# A nanobody against yeast SGF29, edit by edit

The starting design was a 123-residue nanobody (VHH) that sat with all three CDRs against the C-terminal domain of SGF29, a subunit of the Saccharomyces cerevisiae SAGA complex. All structures and outcomes here are computed predictions, untested by experiment.

Target sequence: PNAPILVGSEVAYKPRRGSADGEWIQCEVLKVVADGTRFEVRDPEPDELGNSGKVYKCNRKELLLIPPGFPTKNYPPGTKVLARYPETTTFYPAIVIGTKRDGTCRLRFDGEEEVDKETEVTRRLVLPSPTALAN

Starting design: EVQLLESGGGEVQPGGSLRLSCAASGFTIGVSYMSWYRQAPGKQREWVSTIRPIGSTDYAESVKGRFTISRDNAKNTLYLQMSSLRAEDTAVYYCAKVRPSDVGDPDPDLNYWGQGTLVTVKP

Predicted starting complex, target first:
Amino acid sequence: PNAPILVGSEVAYKPRRGSADGEWIQCEVLKVVADGTRFEVRDPEPDELGNSGKVYKCNRKELLLIPPGFPTKNYPPGTKVLARYPETTTFYPAIVIGTKRDGTCRLRFDGEEEVDKETEVTRRLVLPSPTALAN
Amino acid sequence: EVQLLESGGGEVQPGGSLRLSCAASGFTIGVSYMSWYRQAPGKQREWVSTIRPIGSTDYAESVKGRFTISRDNAKNTLYLQMSSLRAEDTAVYYCAKVRPSDVGDPDPDLNYWGQGTLVTVKP
Repeated sequence: PNAPILVGSEVAYKPRRGSADGEWIQCEVLKVVADGTRFEVRDPEPDELGNSGKVYKCNRKELLLIPPGFPTKNYPPGTKVLARYPETTTFYPAIVIGTKRDGTCRLRFDGEEEVDKETEVTRRLVLPSPTALAN
Repeated sequence: EVQLLESGGGEVQPGGSLRLSCAASGFTIGVSYMSWYRQAPGKQREWVSTIRPIGSTDYAESVKGRFTISRDNAKNTLYLQMSSLRAEDTAVYYCAKVRPSDVGDPDPDLNYWGQGTLVTVKP
């Protein structure tokens, strides 16, 4: 959570266009410039030919660090978070229902097609919600 | 191997309806970003619609309210329900698997494409 964002860091990137579900895209930091105030990040998922995705130039406000280790603080039930949807590389808004003894978060994702689904997500992939709308 | 096969195209009168299908194999559409694109003769390819893994959908402004993207995850099949069709909708329609970073991009760098199905709306 407090670790610096460096080349090679895993981050959740907020797209500037059309994030209808409030989603953030998992990216890898390629460059850190301007004394750590500007970044280049890329969706690392290759296509069938091995080419990688778009490079985004962004600032720190558009990034959330995906911590490399185990976070030590659990989220209380009712906390609004961003969590990586299973089998994807995209983070979506969710509400914490509870935390298991191993730190795994029980979540309910906002706007999910399957009604009342609870989803378990490893704690490292559950990030604090950064928005003023999280009031 | 990723394969996408579109079907359901044909000729239709203005105001008519068609349903396009895209059978997918080699990956799971339920956890993928799936899009429809179209290309009219002599024009650049344009984005039409996307359905996301979580189930939410987006549409190009030119088709909002007339087209509906959907999927059947059990059949691994993507659909585009088209209604109130207009002559300007005449195009070859393509199903595509896209990255999250490419959603809505009219010329995405890194996509899997089908061969397309022709929709002709008579003048």

Numbering is sequential along each chain and follows no antibody scheme. In CDR1, V31 rested on target E87, and Y33 hydrogen-bonded to target T90 and Y92. In CDR2, I54 lay against target Y85, Y92 and E112, while R52 formed a salt bridge with target E23. In CDR3, R99 reached target E45, P100 covered target I25, and S101 met target D43 and Y56.

## CDR2 and the acidic loop facing CDR3

Step 1 made I54→V and S56→T in CDR2, with essentially no predicted change from the running best, here the starting design. Valine kept target Y85 and Y92 and the backbone hydrogen bond to target E113, but no longer reached target E112. Threonine preserved serine's hydrogen bond to target D21 and added contact with target G111. Neither edit was kept.

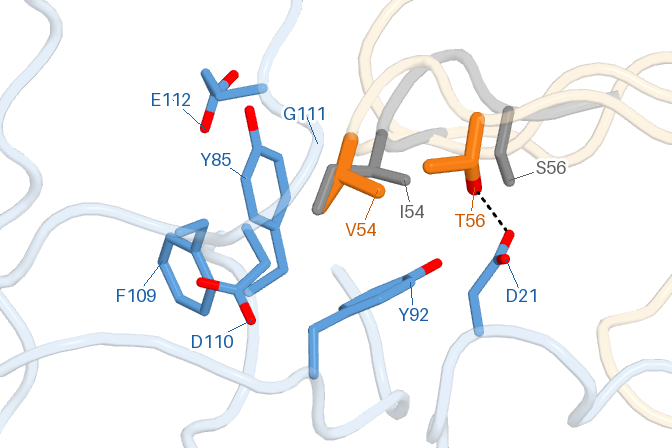
I54→V and S56→T near target D21, Y85 and Y92, with old side chains gray, new ones orange and target residues blue. Throughout, dashed lines are the polar contacts of just the one model drawn; the text counts only contacts that most of the models share.

Step 2 tried R99→S in CDR3, which lost predicted affinity compared with the running best. Arginine had lain along target E45 and hydrogen-bonded to the backbone of target E45 and N51. The variant could not be placed reliably, but serine is probably too short to reach that loop. R99 stayed.

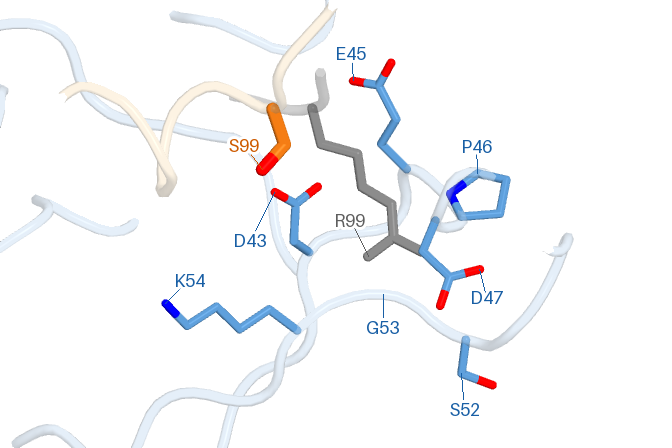
R99→S beside target D43, E45 and K54.

In step 3, the I54→L and D58→E variant showed improved predicted binding and became the running best. Leucine had the same partners as isoleucine, and binder residue 58 only grazed target A20 before and after. The contacts do not explain the gain, and neither edit can be credited alone.

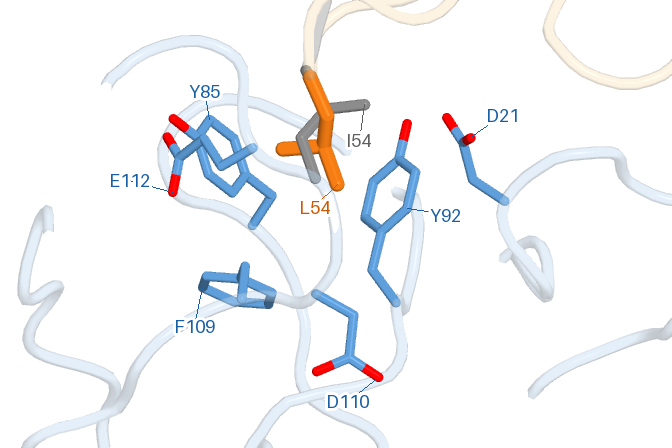
I54→L among target Y85, Y92 and E112.

Step 4, R52→G in CDR2, was a slight predicted improvement on the running best and was carried forward. Glycine gave up the salt bridge to target E23 and had no stable partner. Meanwhile, binder V103 gained a backbone hydrogen bond to target R17, and binder D105 a salt bridge to target K54. Removing a bulky side chain may have let CDR3 settle differently.

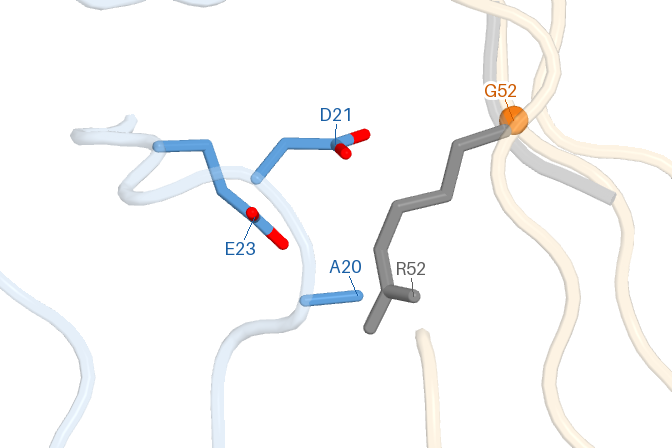
R52→G near target A20, D21 and E23.

## The target's tyrosine patch and the loops around it

Step 5 paired T28→R in CDR1 with L54→P, and predicted affinity fell below the running best. Arginine formed a salt bridge with target E87, where threonine had made no lasting contact. Proline still touched target Y85 and Y92 but lost target E112. The pair was dropped.

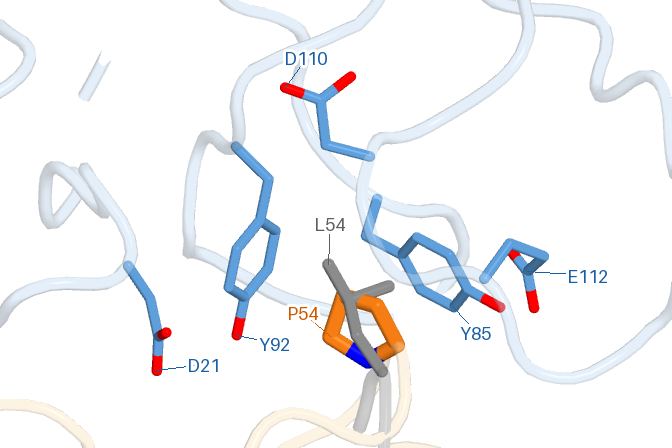
L54→P near target Y85, Y92 and E112.

In step 6, the variant with L54→P alone showed greatly reduced predicted binding and was discarded. No reliable pose emerged. Proline restricts the backbone and lacks leucine's reach, either of which could spoil the fit against the target's tyrosines. The milder loss in step 5 suggests that T28→R had partly compensated.

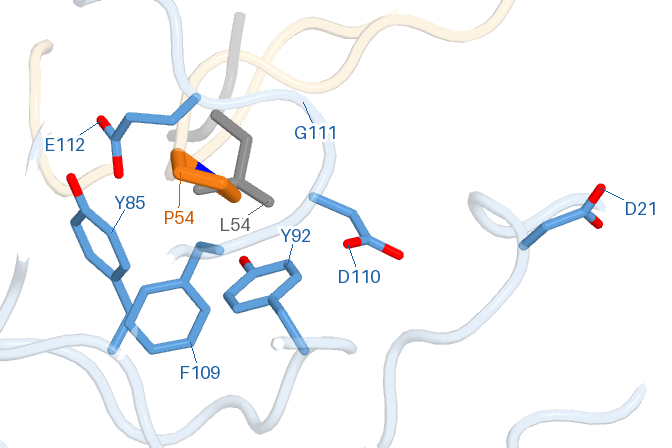
L54→P with target Y85, Y92, F109 and E112.

Step 7, R99→Y, was predicted to be level with the running best and was not kept. Tyrosine retained the hydrogen bond to the backbone of target E45 and leaned on target D43 and K54. Taken with the serine result, this suggests that reach and hydrogen bonding mattered more here than positive charge.

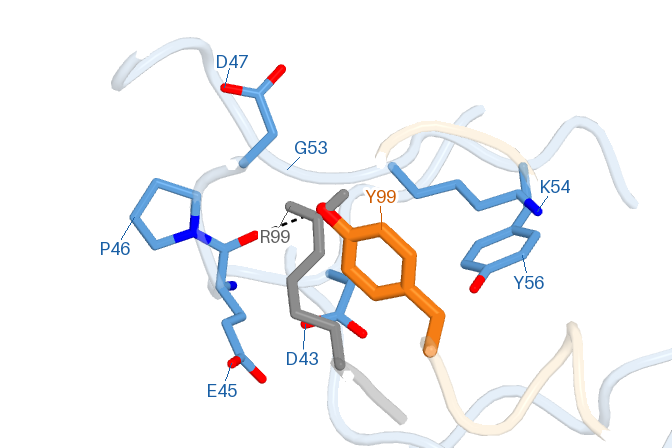
R99→Y beside target D43, E45 and K54.

Step 8 combined L54→P with G104→Y in CDR3 and lost predicted affinity relative to the running best. Proline sat against target Y85, Y92, F109 and E112, but without the backbone bond to target E113. Where glycine had brushed target R17, tyrosine lay on target G18 and S19 and hydrogen-bonded to the latter's backbone. That may have cushioned proline's cost, but neither edit was kept.

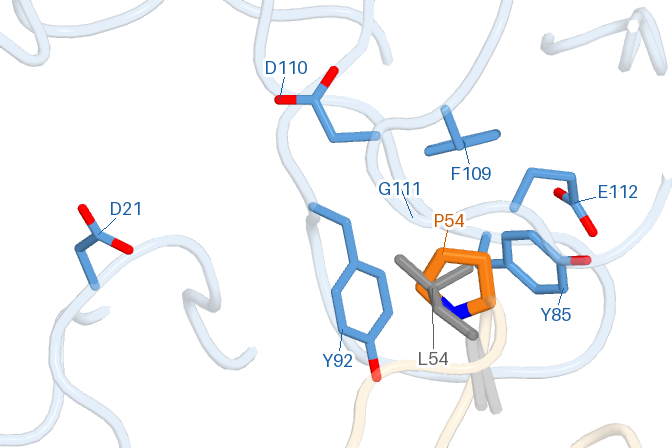
L54→P among target Y85, Y92, F109 and E112.

In step 9, the E58→Y and G104→Y variant showed about the same predicted binding as the running best. Binder Y58 kept glutamate's contact with target A20 and added a hydrogen bond to target D21, while binder Y104 only skimmed target R17 and A20. The added aromatic bulk brought no evident benefit along this loop and was not retained.

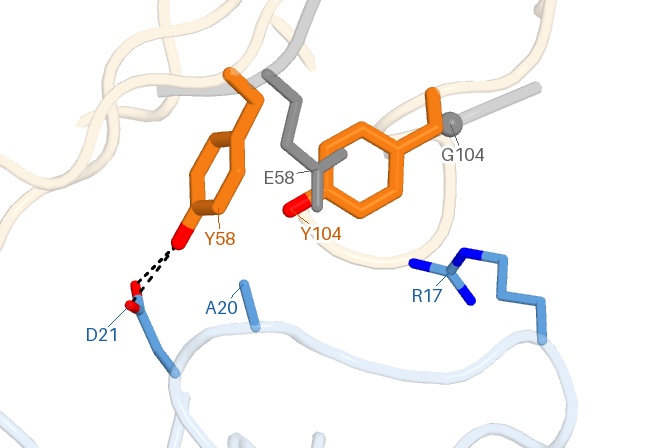
E58→Y and G104→Y near target R17, A20 and D21.

Step 10, L54→R with L110→R in CDR3, was a predicted regression from the running best and was dropped. Binder R54 kept leucine's partners and added a salt bridge to target D21. Binder R110 formed one with target D47, which leucine had simply rested on. However, the CDR3 bonds gained in step 4 disappeared. Stripping water from charged groups is costly, which may be why the new salt bridges did not pay off.

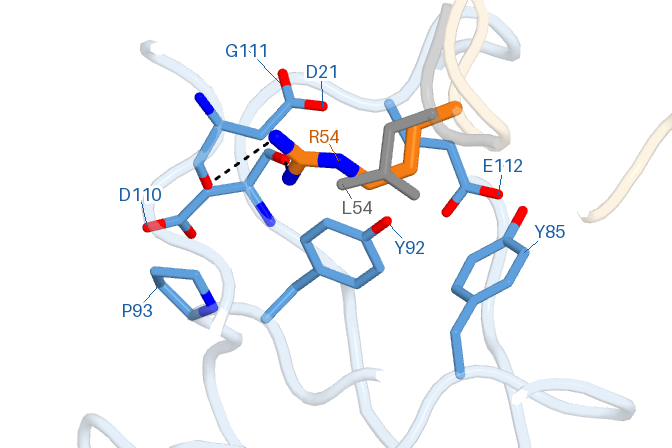
L54→R near target D21, Y85, Y92 and D110.

Step 11 tested L54→N, which lost a great deal of predicted affinity against the running best, so leucine stayed. There was no dependable pose to inspect. Asparagine is close to leucine in size but polar, suggesting that target Y85 and Y92 favor a hydrophobic partner.

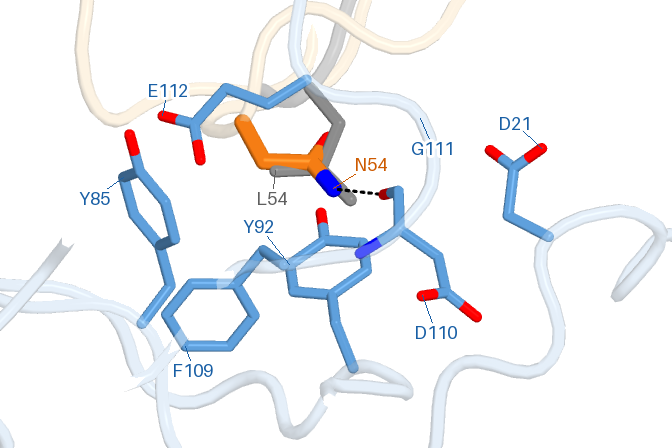
L54→N beside target Y85, Y92 and E112.

## CDR3 and the edges of the site

In step 12, the G104→E variant showed essentially unchanged predicted binding and was not kept. Like glycine, glutamate made only glancing contact with target R17. Opposite charges were close together, yet no salt bridge formed.

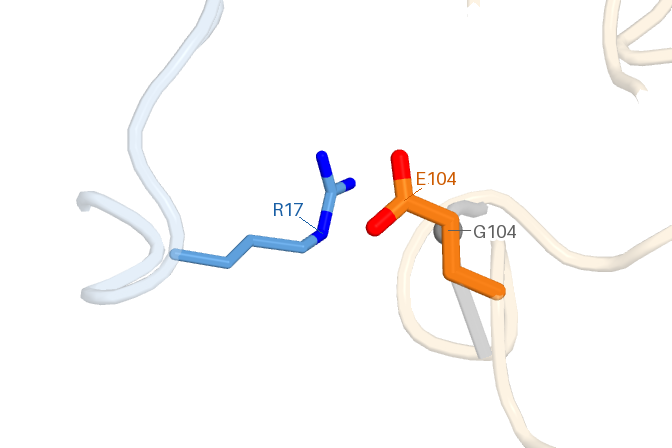
G104→E near target R17.

Step 13, K97→Y at the base of CDR3, was a large predicted regression from the running best and was discarded. Lysine had formed a salt bridge with target E45, which tyrosine cannot do. The ring might also have disturbed the loop's base, though the variant's placement was too uncertain to tell.

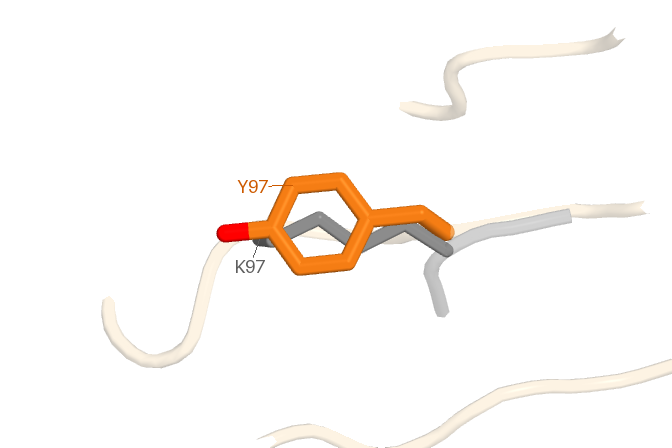
K97→Y, with the old binder laid onto the new pose and no target residue close enough to draw.

Step 14 brought together T28→R and S56→R, gaining predicted affinity over the running best, and both were carried forward. Binder R28 again bridged to target E87 from a previously unengaged position. Binder R56 traded serine's hydrogen bond to target D21 for packing against target A20 and D21, while binder Y33 picked up a hydrogen bond to that aspartate. Positive charge plausibly suits these acidic edges, although the two contributions were not separated.

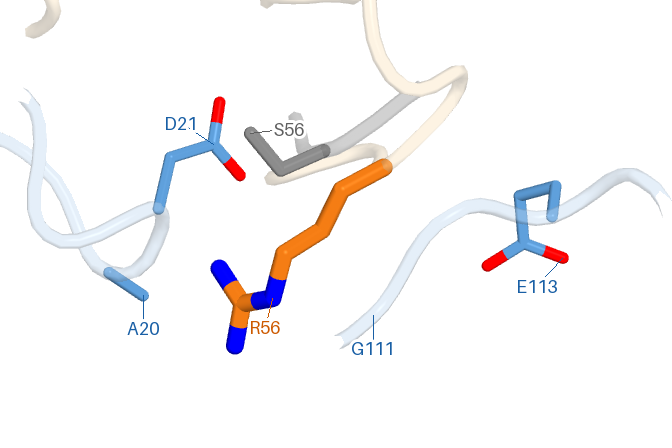
S56→R near target A20, D21, G111 and E113.

In step 15, the L110→K variant showed predicted binding on a par with the new running best and was not retained. Lysine kept leucine's contact with target D47 and added a salt bridge to it. Binder R99 lost its hydrogen bond to the backbone of target E45, so the changes may have cancelled.

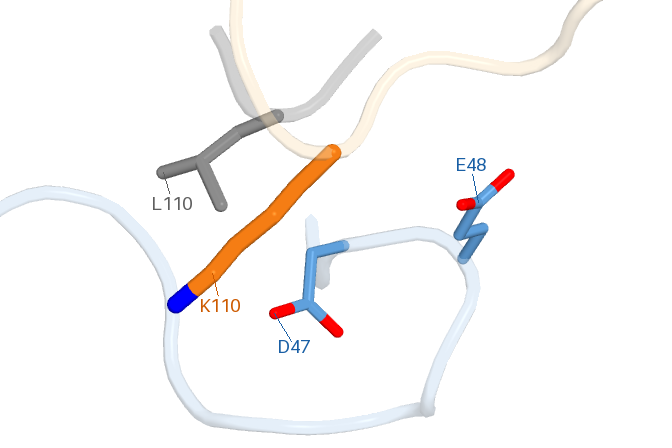
L110→K beside target D47 and E48.

## Contacts across the three CDRs

Step 16, V31→H in CDR1 with L54→N, was predicted to fall far below the running best and was dropped. Valine had rested on target E87 and leucine on the tyrosine patch, but neither replacement could be located with confidence. L54→N had already been very costly alone, so this says little about histidine.

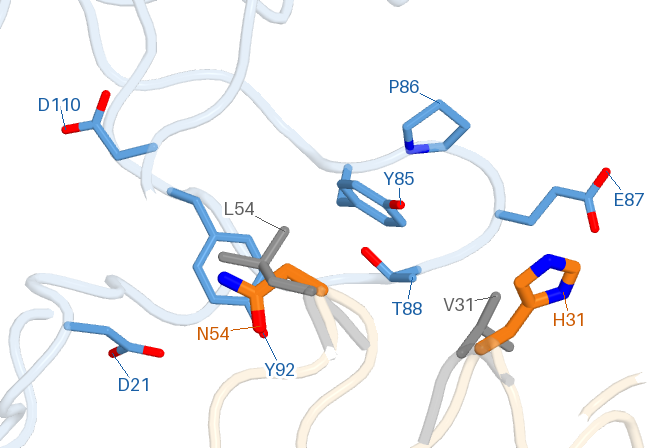
L54→N and V31→H near target Y85, E87 and Y92.

Step 17 paired R99→Y with V103→Q in CDR3 and lost predicted affinity compared with the running best. Tyrosine kept the bond to the backbone of target E45 but gave up arginine's salt bridge to target D43. Glutamine hydrogen-bonded to target E23, whereas valine had touched target S19. Binder R28 also lost its salt bridge. Step 7 casts suspicion on glutamine, but the design had changed since then. Neither edit was kept.

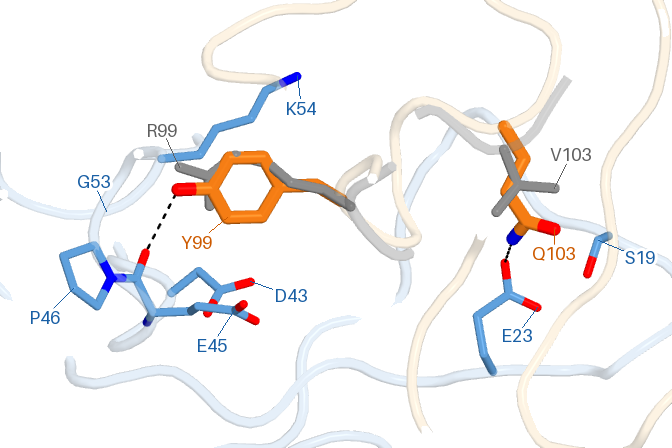
R99→Y and V103→Q near target S19, E23, D43 and E45.

In step 18, the V31→K and P100→M variant showed sharply reduced predicted binding and was discarded. Lysine lay against target E87 as valine had, without forming a salt bridge. Methionine kept target I25 and also reached target P15 and E23. These contacts do not explain so large a loss. Proline may have been holding CDR3 in shape, but neither edit was tested alone.

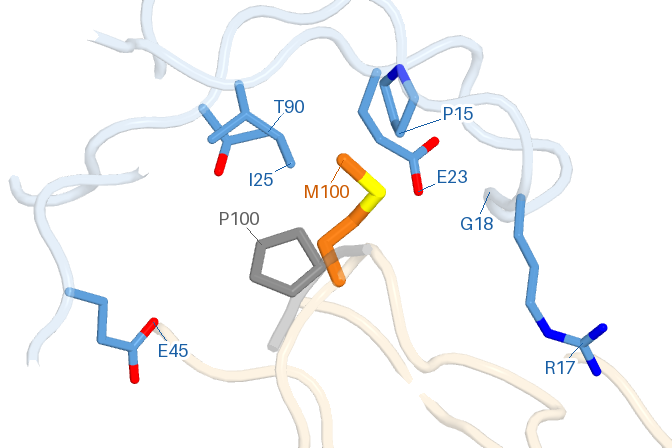
P100→M among target P15, E23 and I25.

Step 19, D105→Q with N111→K in CDR3, gave no appreciable predicted change from the running best and was not kept. Glutamine hydrogen-bonded to target R17, which aspartate had leaned on. Binder residue 111 went from grazing target E48 to making a backbone hydrogen bond with it and touching target L49. Losses elsewhere, including the salt bridge from binder D102 to target K54, may have offset these gains.

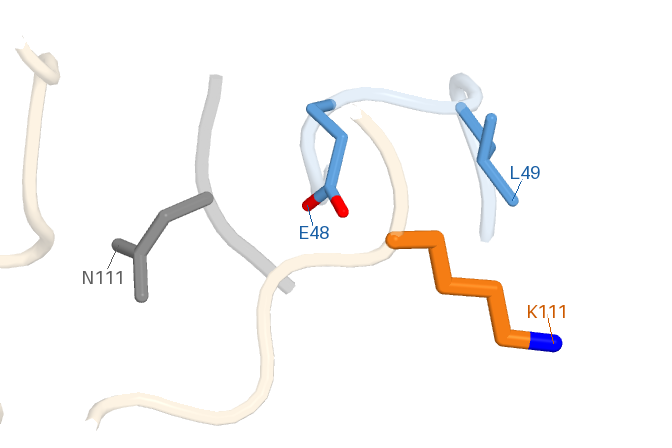
N111→K near target E48 and L49, with the old binder laid onto the new pose.

## The interface as a whole

The best design overall came from step 14 and carried T28→R, R52→G, I54→L, S56→R and D58→E. It was predicted to bind far better than the starting design, with moderate confidence in the modelled interface.

Final design: EVQLLESGGGEVQPGGSLRLSCAASGFRIGVSYMSWYRQAPGKQREWVSTIGPLGRTEYAESVKGRFTISRDNAKNTLYLQMSSLRAEDTAVYYCAKVRPSDVGDPDPDLNYWGQGTLVTVKP

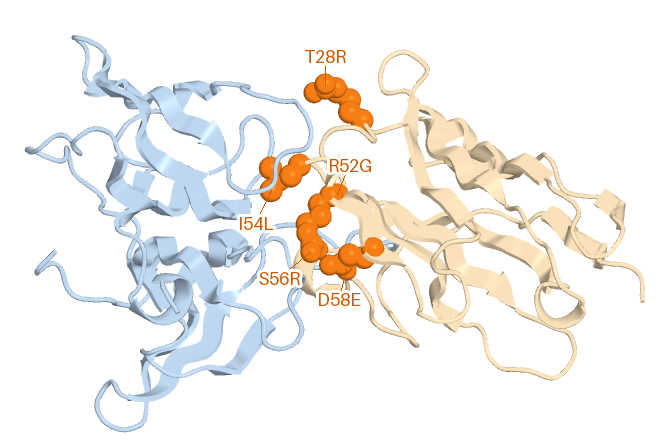
The final complex, with the target pale blue, the binder pale orange and side chains that differ from the start as orange spheres.

The predictions favor an aliphatic side chain at binder position 54, against target Y85 and Y92, with a backbone hydrogen bond to target E113. Leucine, introduced together with binder E58, did best. Facing the target's acidic D43 and E45, they favor lysine at binder position 97 and a long hydrogen-bonding side chain at 99, most dependably arginine. Around the edges, they favor arginines at binder positions 28 and 56 as a pair, near target E87 and D21, and slightly prefer glycine to arginine at binder position 52.

On the binder, the predictions argue against proline or asparagine at 54, tyrosine at 97 and serine at 99. Paired edits also give grounds for caution about arginine at 54 and about replacing V31 or P100. Binder positions 104, 105, 110 and 111 tolerated some changes without benefit, so an extra hydrogen bond or salt bridge there was no assurance of better predicted binding.